The binder covered a face of beta strands and neighbouring loops on 30S ribosomal protein S17 from Candidatus Tremblaya phenacola, including residues near both ends of the chain. This surface mixed basic side chains with nonpolar patches.

Target sequence: MVHTIKAVVSSRKSNKTITVTTNTKHKHSLYNKYISKRKRLQVHDENNLFKVGDLVHITNVKPISKTKSWTALFAFNSSYK

Starting antibody Fv: VH: EVQLVESGGGLVQPGGSLRLSCAASGFTLRYYPIHWVRQAPGKGLEWVGWILALKDDTDYADSVKGRFTISADTSKNTAYLQMNSLRAEDTAVYYCARDRLYIDYWGQGTLVTVSS VL: DIQMTQSPSSLSASVGDRVTITCRASQDILYLVAWYQQKPGKAPKLLIYSANKLQSGVPSRFSGSGSGTDFTLTISSLQPEDFATYYCQQHLTMEPTFGQGTKVEIK

Predicted starting complex, target first:
Amino acid sequence: MVHTIKAVVSSRKSNKTITVTTNTKHKHSLYNKYISKRKRLQVHDENNLFKVGDLVHITNVKPISKTKSWTALFAFNSSYK
Amino acid sequence: EVQLVESGGGLVQPGGSLRLSCAASGFTLRYYPIHWVRQAPGKGLEWVGWILALKDDTDYADSVKGRFTISADTSKNTAYLQMNSLRAEDTAVYYCARDRLYIDYWGQGTLVTVSS
Amino acid sequence: DIQMTQSPSSLSASVGDRVTITCRASQDILYLVAWYQQKPGKAPKLLIYSANKLQSGVPSRFSGSGSGTDFTLTISSLQPEDFATYYCQQHLTMEPTFGQGTKVEIK
Repeated sequence: MVHTIKAVVSSRKSNKTITVTTNTKHKHSLYNKYISKRKRLQVHDENNLFKVGDLVHITNVKPISKTKSWTALFAFNSSYK
Repeated sequence: EVQLVESGGGLVQPGGSLRLSCAASGFTLRYYPIHWVRQAPGKGLEWVGWILALKDDTDYADSVKGRFTISADTSKNTAYLQMNSLRAEDTAVYYCARDRLYIDYWGQGTLVTVSS
Repeated sequence: DIQMTQSPSSLSASVGDRVTITCRASQDILYLVAWYQQKPGKAPKLLIYSANKLQSGVPSRFSGSGSGTDFTLTISSLQPEDFATYYCQQHLTMEPTFGQGTKVEIK
């Protein structure tokens, strides 16, 4: 089961939270081919490491709040160094 | 220094099986997606699949799904590619590569030849 | 699935020439393209990531540009060691997809 995706930070409104835009595949049942789907997600950023425009790996987790069930994987963030 | 070393390649008959290893050094493999990418002789690069050991998360190209399995032993800092039901079109050099939001390091590759 | 189309498939050039290779994505990938150099019998080597960011240790004669769907790798003054095959790759998604490659040969 795939839990990890890449996303681009689209906004930062609150402490320890980023909003990201994802680009995920959706298999079309009638045509048996993949269609790209974009979503906005709220993602936990424990150390406030990410800024708008950053590419991040995000992974699904047990909900941290009502709107956050994703967290950023900071260990390999290129902006962090 | 980051290093990836593939091993286990060789000659195998169609329908056979082979297990490749990707030994990592200079970083903790568990925290990074590790890709397997192959290159048939004289051809371009073809993605095979990836693993993120931290989350036990994997994905595969349609061409190998059901036949290949990617795993990791984090105590040995090593990823594996188990290849079953091998076909002639699986003949290629197999690379492992580290994903740090972009693929930044590749191993030297190991050759798998599937031939009667 | 995000397809990457390179052009040209091959080119011949002399030492000192300016070389330009292009790559087109089948959909908007923002700035998220990487470029690799591969010599015969060797693994690919990262040159450029995020469209225009130069990997550590890569000579400054290599540069990248573009956004959206159209991207360019430029070698400002070709050196003897630059004769190789070059690949673009989108890194927007977890599944990387590669261009077909561009072989740069000595004239």

All structures and binding effects described here came from prediction, with nothing measured at the bench. Binder residues carry HC (heavy chain) or LC (light chain) and are numbered sequentially along each chain, not by an antibody scheme. Residues without a prefix belong to the target. Each mutant was made from, and compared with, the best design so far, called the baseline.

## HC D59->Y

With HC D59->Y, the complex was predicted to form less readily. The aspartate in CDR-H2 had rested against target V2, whereas the mutant could not be placed reliably. The larger ring may have fitted poorly, or the charge may have mattered. The starting design remained the baseline.

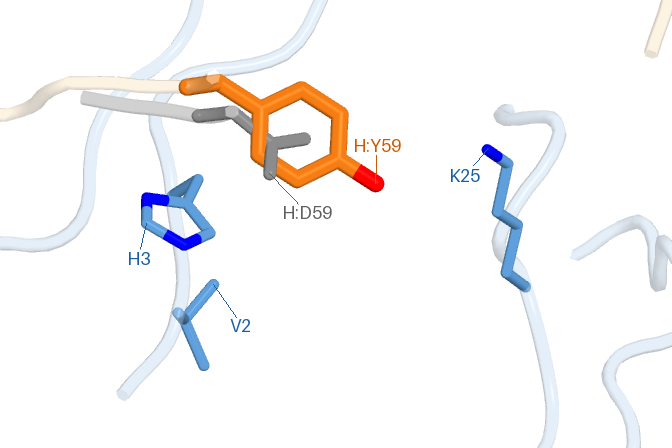
HC D59->Y with target V2, H3 and K25, showing the old side chain in gray, the new one in orange and target residues in blue. Throughout, dashed lines are the polar contacts of just the one model drawn; the discussion ignores those that don't recur across predictions.

## HC Y32->H

The HC Y32->H mutant was expected to bind much as the baseline did. The CDR-H1 tyrosine had lain against target F76. Histidine only grazed K81, while neighbouring HC Y31 picked up Y80, which may have offset the loss. The mutation was not kept.

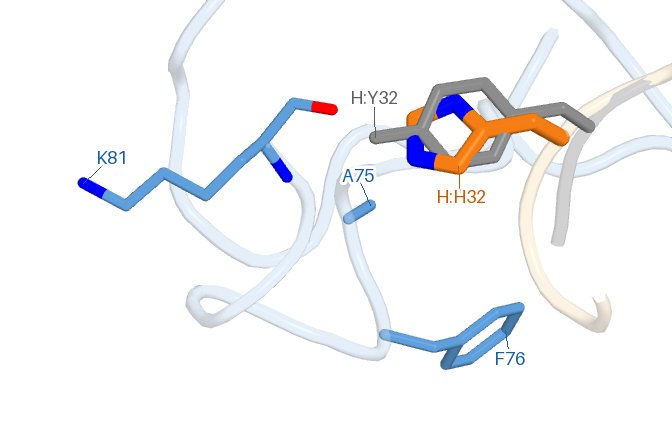
HC Y32->H with target A75, F76 and K81.

## HC L101->G

When HC L101->G was introduced, the modelled complex was weaker. This CDR-H3 leucine had contacted target L55, V56, H57, N77 and S78. Glycine preserved the hydrogen bond from its backbone to K6 but none of the packing. Lost nonpolar contact and a more flexible loop were both plausible causes, and leucine stayed.

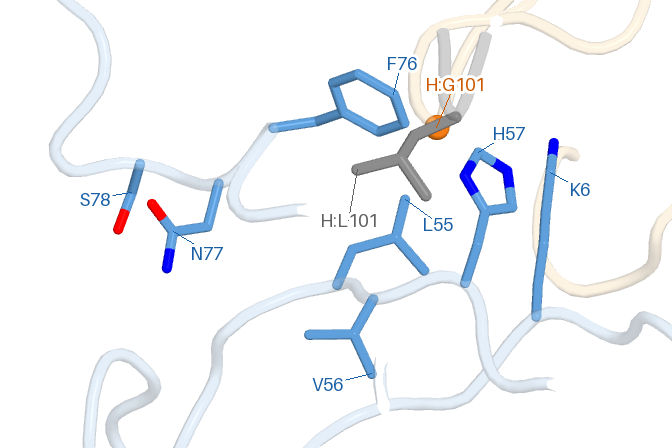
HC L101->G with target K6, L55, V56, H57, N77 and S78.

## HC K55->Y, HC D57->E, LC L32->V, LC T93->E

Assessed together, HC K55->Y, HC D57->E, LC L32->V and LC T93->E gave a binder predicted to outperform the baseline. In CDR-H2, the lysine had touched only target T59, while the tyrosine spread across V2, T59, V61 and L73, a largely nonpolar patch suited to a ring. HC E57 retained hydrogen bonds to T4 but lost the one to the H3 backbone.

LC V32 met target L55 as leucine had. In CDR-L3, LC E93 replaced marginal contacts with hydrogen bonds to N23 and S36 and a salt bridge to K25. No single mutation could be credited, and all four entered the new baseline.

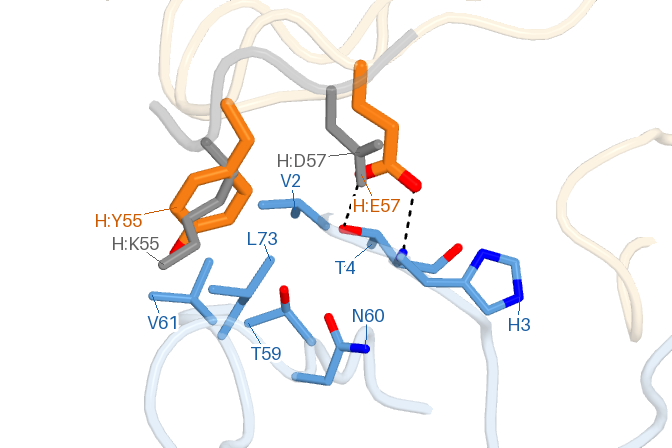
HC D57->E and HC K55->Y with target V2, H3, T4, T59, V61 and L73.

## HC T28->R, HC Y32->I, HC Y102->K, LC L92->E

There was reason to expect that HC T28->R, HC Y32->I, HC Y102->K and LC L92->E together made binding much weaker. In the baseline, HC Y102 had leaned on target L55 and LC L92 on N23, while the other two positions had no stable contact. The mutant had no dependable binding geometry and was discarded. Adding positive charge against a basic target may have contributed.

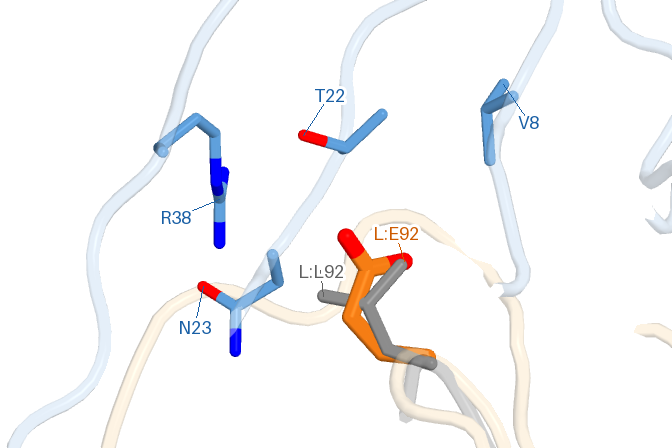
LC L92->E laid onto the earlier design's pose, with target V8, T22, N23 and R38.

## LC L92->I

After LC L92->I, the complex was predicted to form about as readily as before. The CDR-L3 leucine had sat against target N23, and isoleucine only brushed K6, N23 and R38. Elsewhere, HC R100 gained a hydrogen bond to the S79 backbone and LC Y31 settled against G53, possibly compensating. The baseline was unchanged.

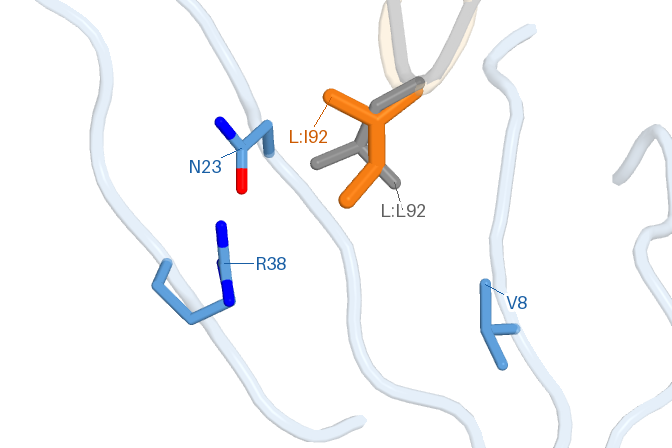
LC L92->I with target V8, N23 and R38.

## HC Y55->L, HC L101->G, LC L30->R, LC Q55->E

The mutant carrying HC Y55->L, HC L101->G, LC L30->R and LC Q55->E was expected to bind far less avidly than the baseline. No trustworthy complex emerged. It repeated the glycine already disfavoured alone, removed the ring from the patch around target V61, and put a charge where leucine had covered V8. LC Q55 had made no consistent contact. The separate effects were unresolved, and none of the mutations was retained.

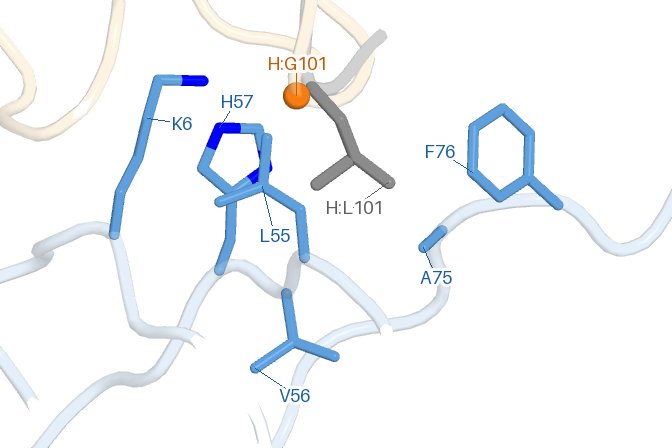
HC L101->G laid onto the earlier design's pose, with target K6, L55, V56, H57 and F76.

## HC L101->P

When HC L101->P was introduced, the computed complex was tighter. Proline held the backbone hydrogen bond to target K6 and the contact with L55, but gave up V56, H57 and F76. Elsewhere, HC Y32 gained F74, HC R100 gained K81 and LC Y31 gained G53, while HC Y55 lost L73.

Because proline restricts the backbone, it may have held CDR-H3 in a suitable shape while still offering nonpolar surface, neither of which glycine could do. This mutant became the baseline.

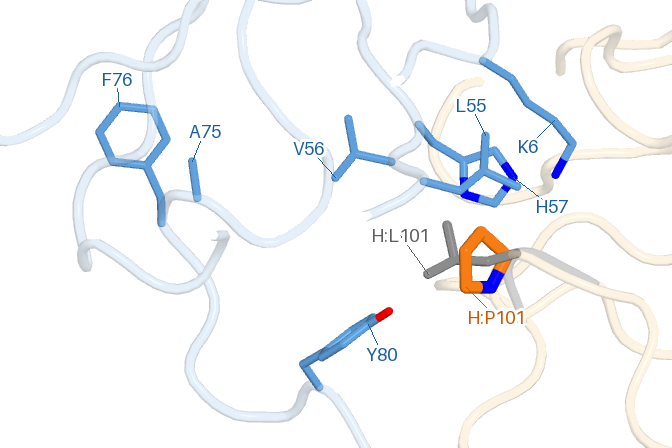
HC L101->P with target K6, L55, V56, H57, F76 and Y80.

## LC Q27->Y

Assessed alone, LC Q27->Y gave a binder predicted to perform like the baseline. The CDR-L1 glutamine had only skimmed target N23, S36 and R38, and tyrosine did little more than reach the first two. HC L52 gained contact with L73 and LC H91 a hydrogen bond to K6, but LC D1 lost its salt bridge to K25. The changes may have cancelled out, and glutamine stayed.

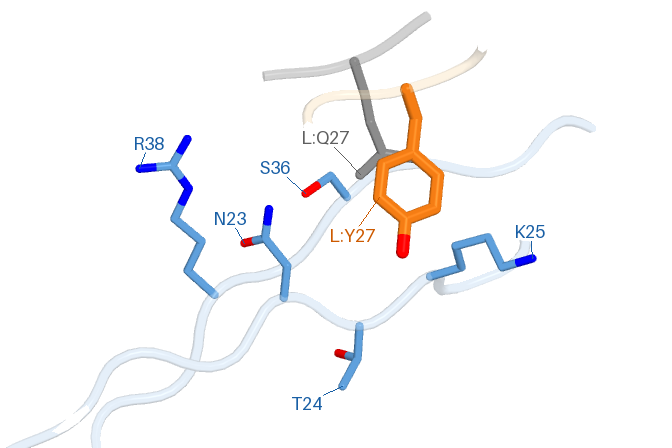
LC Q27->Y with target N23, K25, S36 and R38.

## HC D99->H

There was reason to expect that HC D99->H made binding much weaker. This CDR-H3 aspartate had formed a salt bridge with target K6 and a hydrogen bond with H57. With histidine, the binder could not be positioned with confidence. A bulkier, mostly neutral ring cannot replace a carboxylate beside lysine, so the charge pair was probably an anchor. Aspartate was retained.

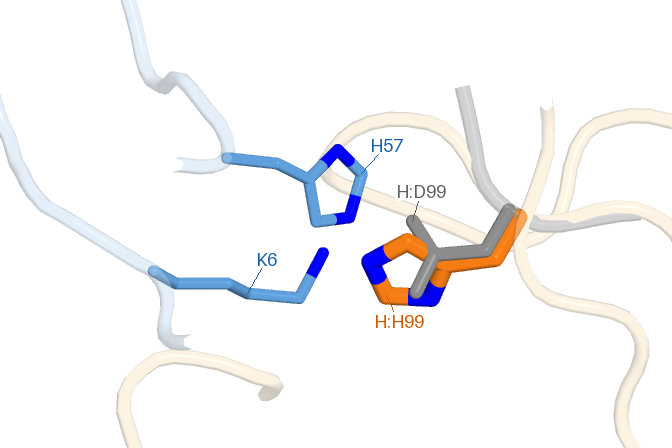
HC D99->H laid onto the earlier design's pose, with target K6 and H57.

## HC Y55->L, HC P101->L, LC L30->W, LC E93->T

With HC Y55->L, HC P101->L, LC L30->W and LC E93->T, the complex was predicted to form far less readily. HC L55 kept target V2 and T59 but lost V61, and LC T93 lacked the bonds to N23 and K25. In contrast, HC L101 regained V56 and H57, and LC W30 reached beyond V8 to T21 and R38.

Wider contact at those positions did not rescue the mutant, which was dropped. Undoing the proline probably contributed, though the contacts did not explain the size of the loss.

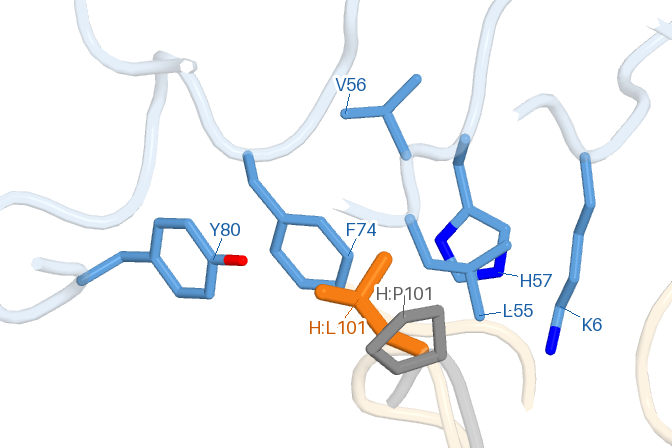
HC P101->L with target K6, L55, V56, H57, F74 and Y80.

## HC L52->F

The HC L52->F mutant was expected to bind less avidly than the baseline. In CDR-H2, phenylalanine maintained leucine's contact with target T4 and added L73. HC Y55 also reached L73, while HC Y31 lost F74. These contacts offered no clear reason for the decline, and leucine was kept.

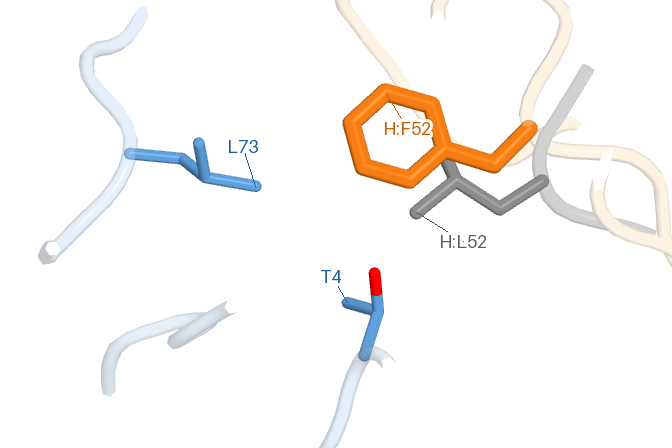
HC L52->F with target T4 and L73.

## LC E93->T

When LC E93->T was introduced alone, the modelled complex was about as tight as the baseline. Glutamate had hydrogen-bonded to target N23 and paired with K25, whereas threonine made only glancing contact with K6. Those bonds appeared dispensable, perhaps because LC D1 and LC E95 also paired with K25. This reversion was therefore unlikely to explain the earlier large loss by itself. The baseline kept glutamate.

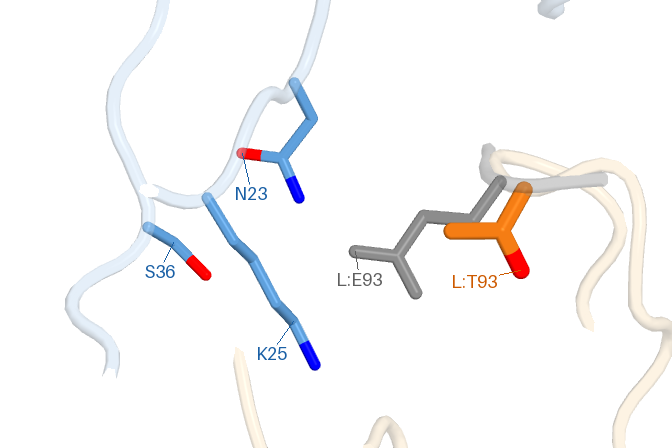
LC E93->T with target N23, K25 and S36.

## HC D99->N, HC R100->N, HC P101->D, LC I29->L

Assessed as a set, HC D99->N, HC R100->N, HC P101->D and LC I29->L were predicted to leave the binder far behind the baseline. The original CDR-H3 residues had engaged target K6, H57, K81 and L55, while LC I29 had scarcely reached R38. The mutant's placement was uncertain. Neutralising the partner of K6 and putting a charge beside nonpolar L55 were likely costs, and the set was rejected.

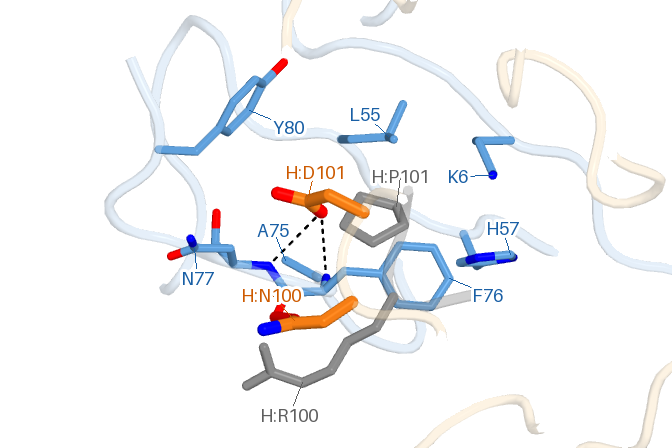
HC P101->D and HC R100->N with target K6, L55, H57, F76 and Y80.

## HC Y32->L, HC L54->Y, HC E57->I, HC R98->A

There was reason to expect that HC Y32->L, HC L54->Y, HC E57->I and HC R98->A together weakened binding greatly. HC Y32 had lain against target F74 and Y80, and HC E57 had hydrogen-bonded to T4. HC L54 had only grazed L73, and HC R98 had no lasting contact. No reliable complex was obtained, so the loss of aromatic packing and of a hydrogen-bonding side chain remained only possible causes. The baseline stood.

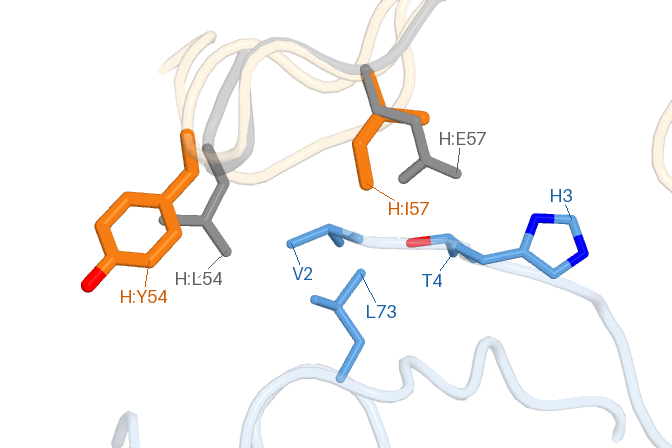
HC E57->I and HC L54->Y laid onto the earlier design's pose, with target V2, H3, T4 and L73.

## HC Y31->H, HC R98->S, LC Q27->N, LC L92->E

After HC Y31->H, HC R98->S, LC Q27->N and LC L92->E, the complex was predicted to form about as readily as the baseline's. LC E92 traded packing against target N23 for a salt bridge to R38, which LC D28 also gained. HC H31 lost F74, HC S98 still had no stable contact, and LC N27 just brushed S36. Elsewhere, HC R100 lost K81 and LC E93 its hydrogen bond to N23.

Gains and losses may have balanced, and nothing was carried forward. LC L92->E, previously part of a strongly disfavoured set, was tolerated in this context.

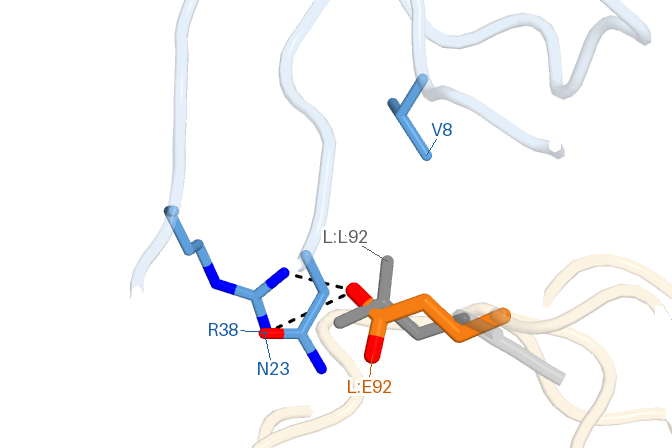
LC L92->E with target V8, N23 and R38.

## HC D99->E, HC P101->G, LC V32->L, LC E93->T

The mutant combining HC D99->E, HC P101->G, LC V32->L and LC E93->T was expected to bind less avidly than the baseline. HC E99 preserved the bonds to target K6 and H57, and LC L32 still met L55. LC T93 exchanged the N23 and K25 contacts for a backbone hydrogen bond to K6. HC G101 kept its own bond to K6 but lost L55, and its earlier result alone made it the likeliest cause. The set was not adopted.

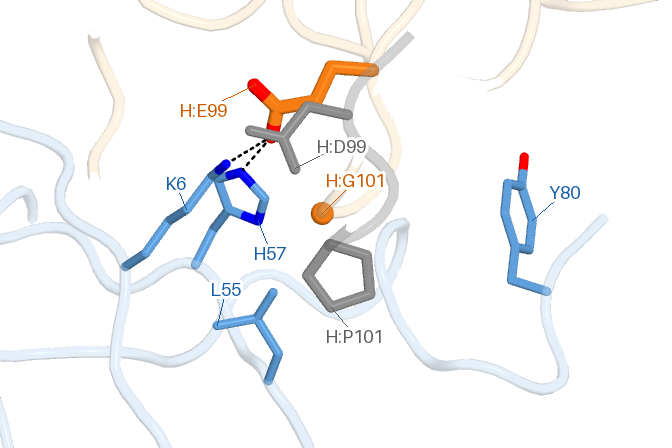
HC P101->G and HC D99->E with target K6, L55, H57 and Y80.

## The final design and what the predictions favoured

The best design carried HC K55->Y, HC D57->E, HC L101->P, LC L32->V and LC T93->E. It was predicted to bind far better than the starting design, with moderate confidence in the modelled interface.

Final sequence: VH: EVQLVESGGGLVQPGGSLRLSCAASGFTLRYYPIHWVRQAPGKGLEWVGWILALYDETDYADSVKGRFTISADTSKNTAYLQMNSLRAEDTAVYYCARDRPYIDYWGQGTLVTVSS VL: DIQMTQSPSSLSASVGDRVTITCRASQDILYVVAWYQQKPGKAPKLLIYSANKLQSGVPSRFSGSGSGTDFTLTISSLQPEDFATYYCQQHLEMEPTFGQGTKVEIK

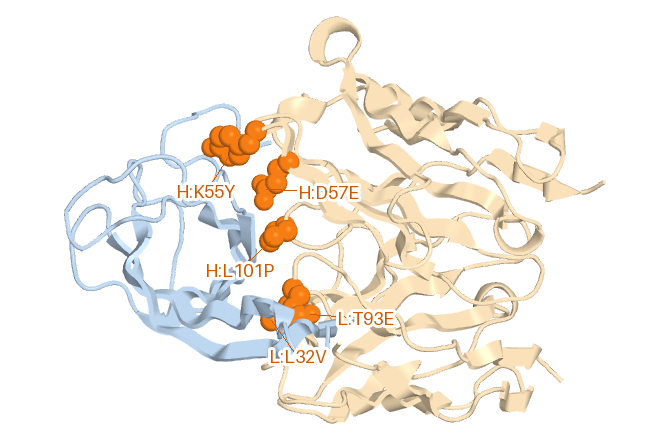
The whole final complex, with the target in pale blue, the binder in pale orange and side chains that differ from the start as orange spheres.

The predictions favoured an interface centred on target K6, L55 and H57. An acid at HC 99 paired with K6, and both mutants lacking it fared far worse. At HC 101, proline was preferred to leucine, and both to glycine. HC Y102 and LC V32 also covered L55, while LC M94, never varied, lay across T4, I5, K6 and H57.

In CDR-H2, the preferred design had tyrosine at HC 55 over V2, T59 and V61, and glutamate at HC 57 bonded to T4, although neither was tested alone. Light-chain acids complemented K25, but LC 27, LC 92 and LC 93 each tolerated substitution.

The predictions argued against removing the charge at HC 99, placing glycine at HC 101, or introducing phenylalanine at HC 52 or tyrosine at HC 59. Overall, they favoured preserving the charge pair with K6 and a compact, probably rigid residue against L55 over simply adding contacts.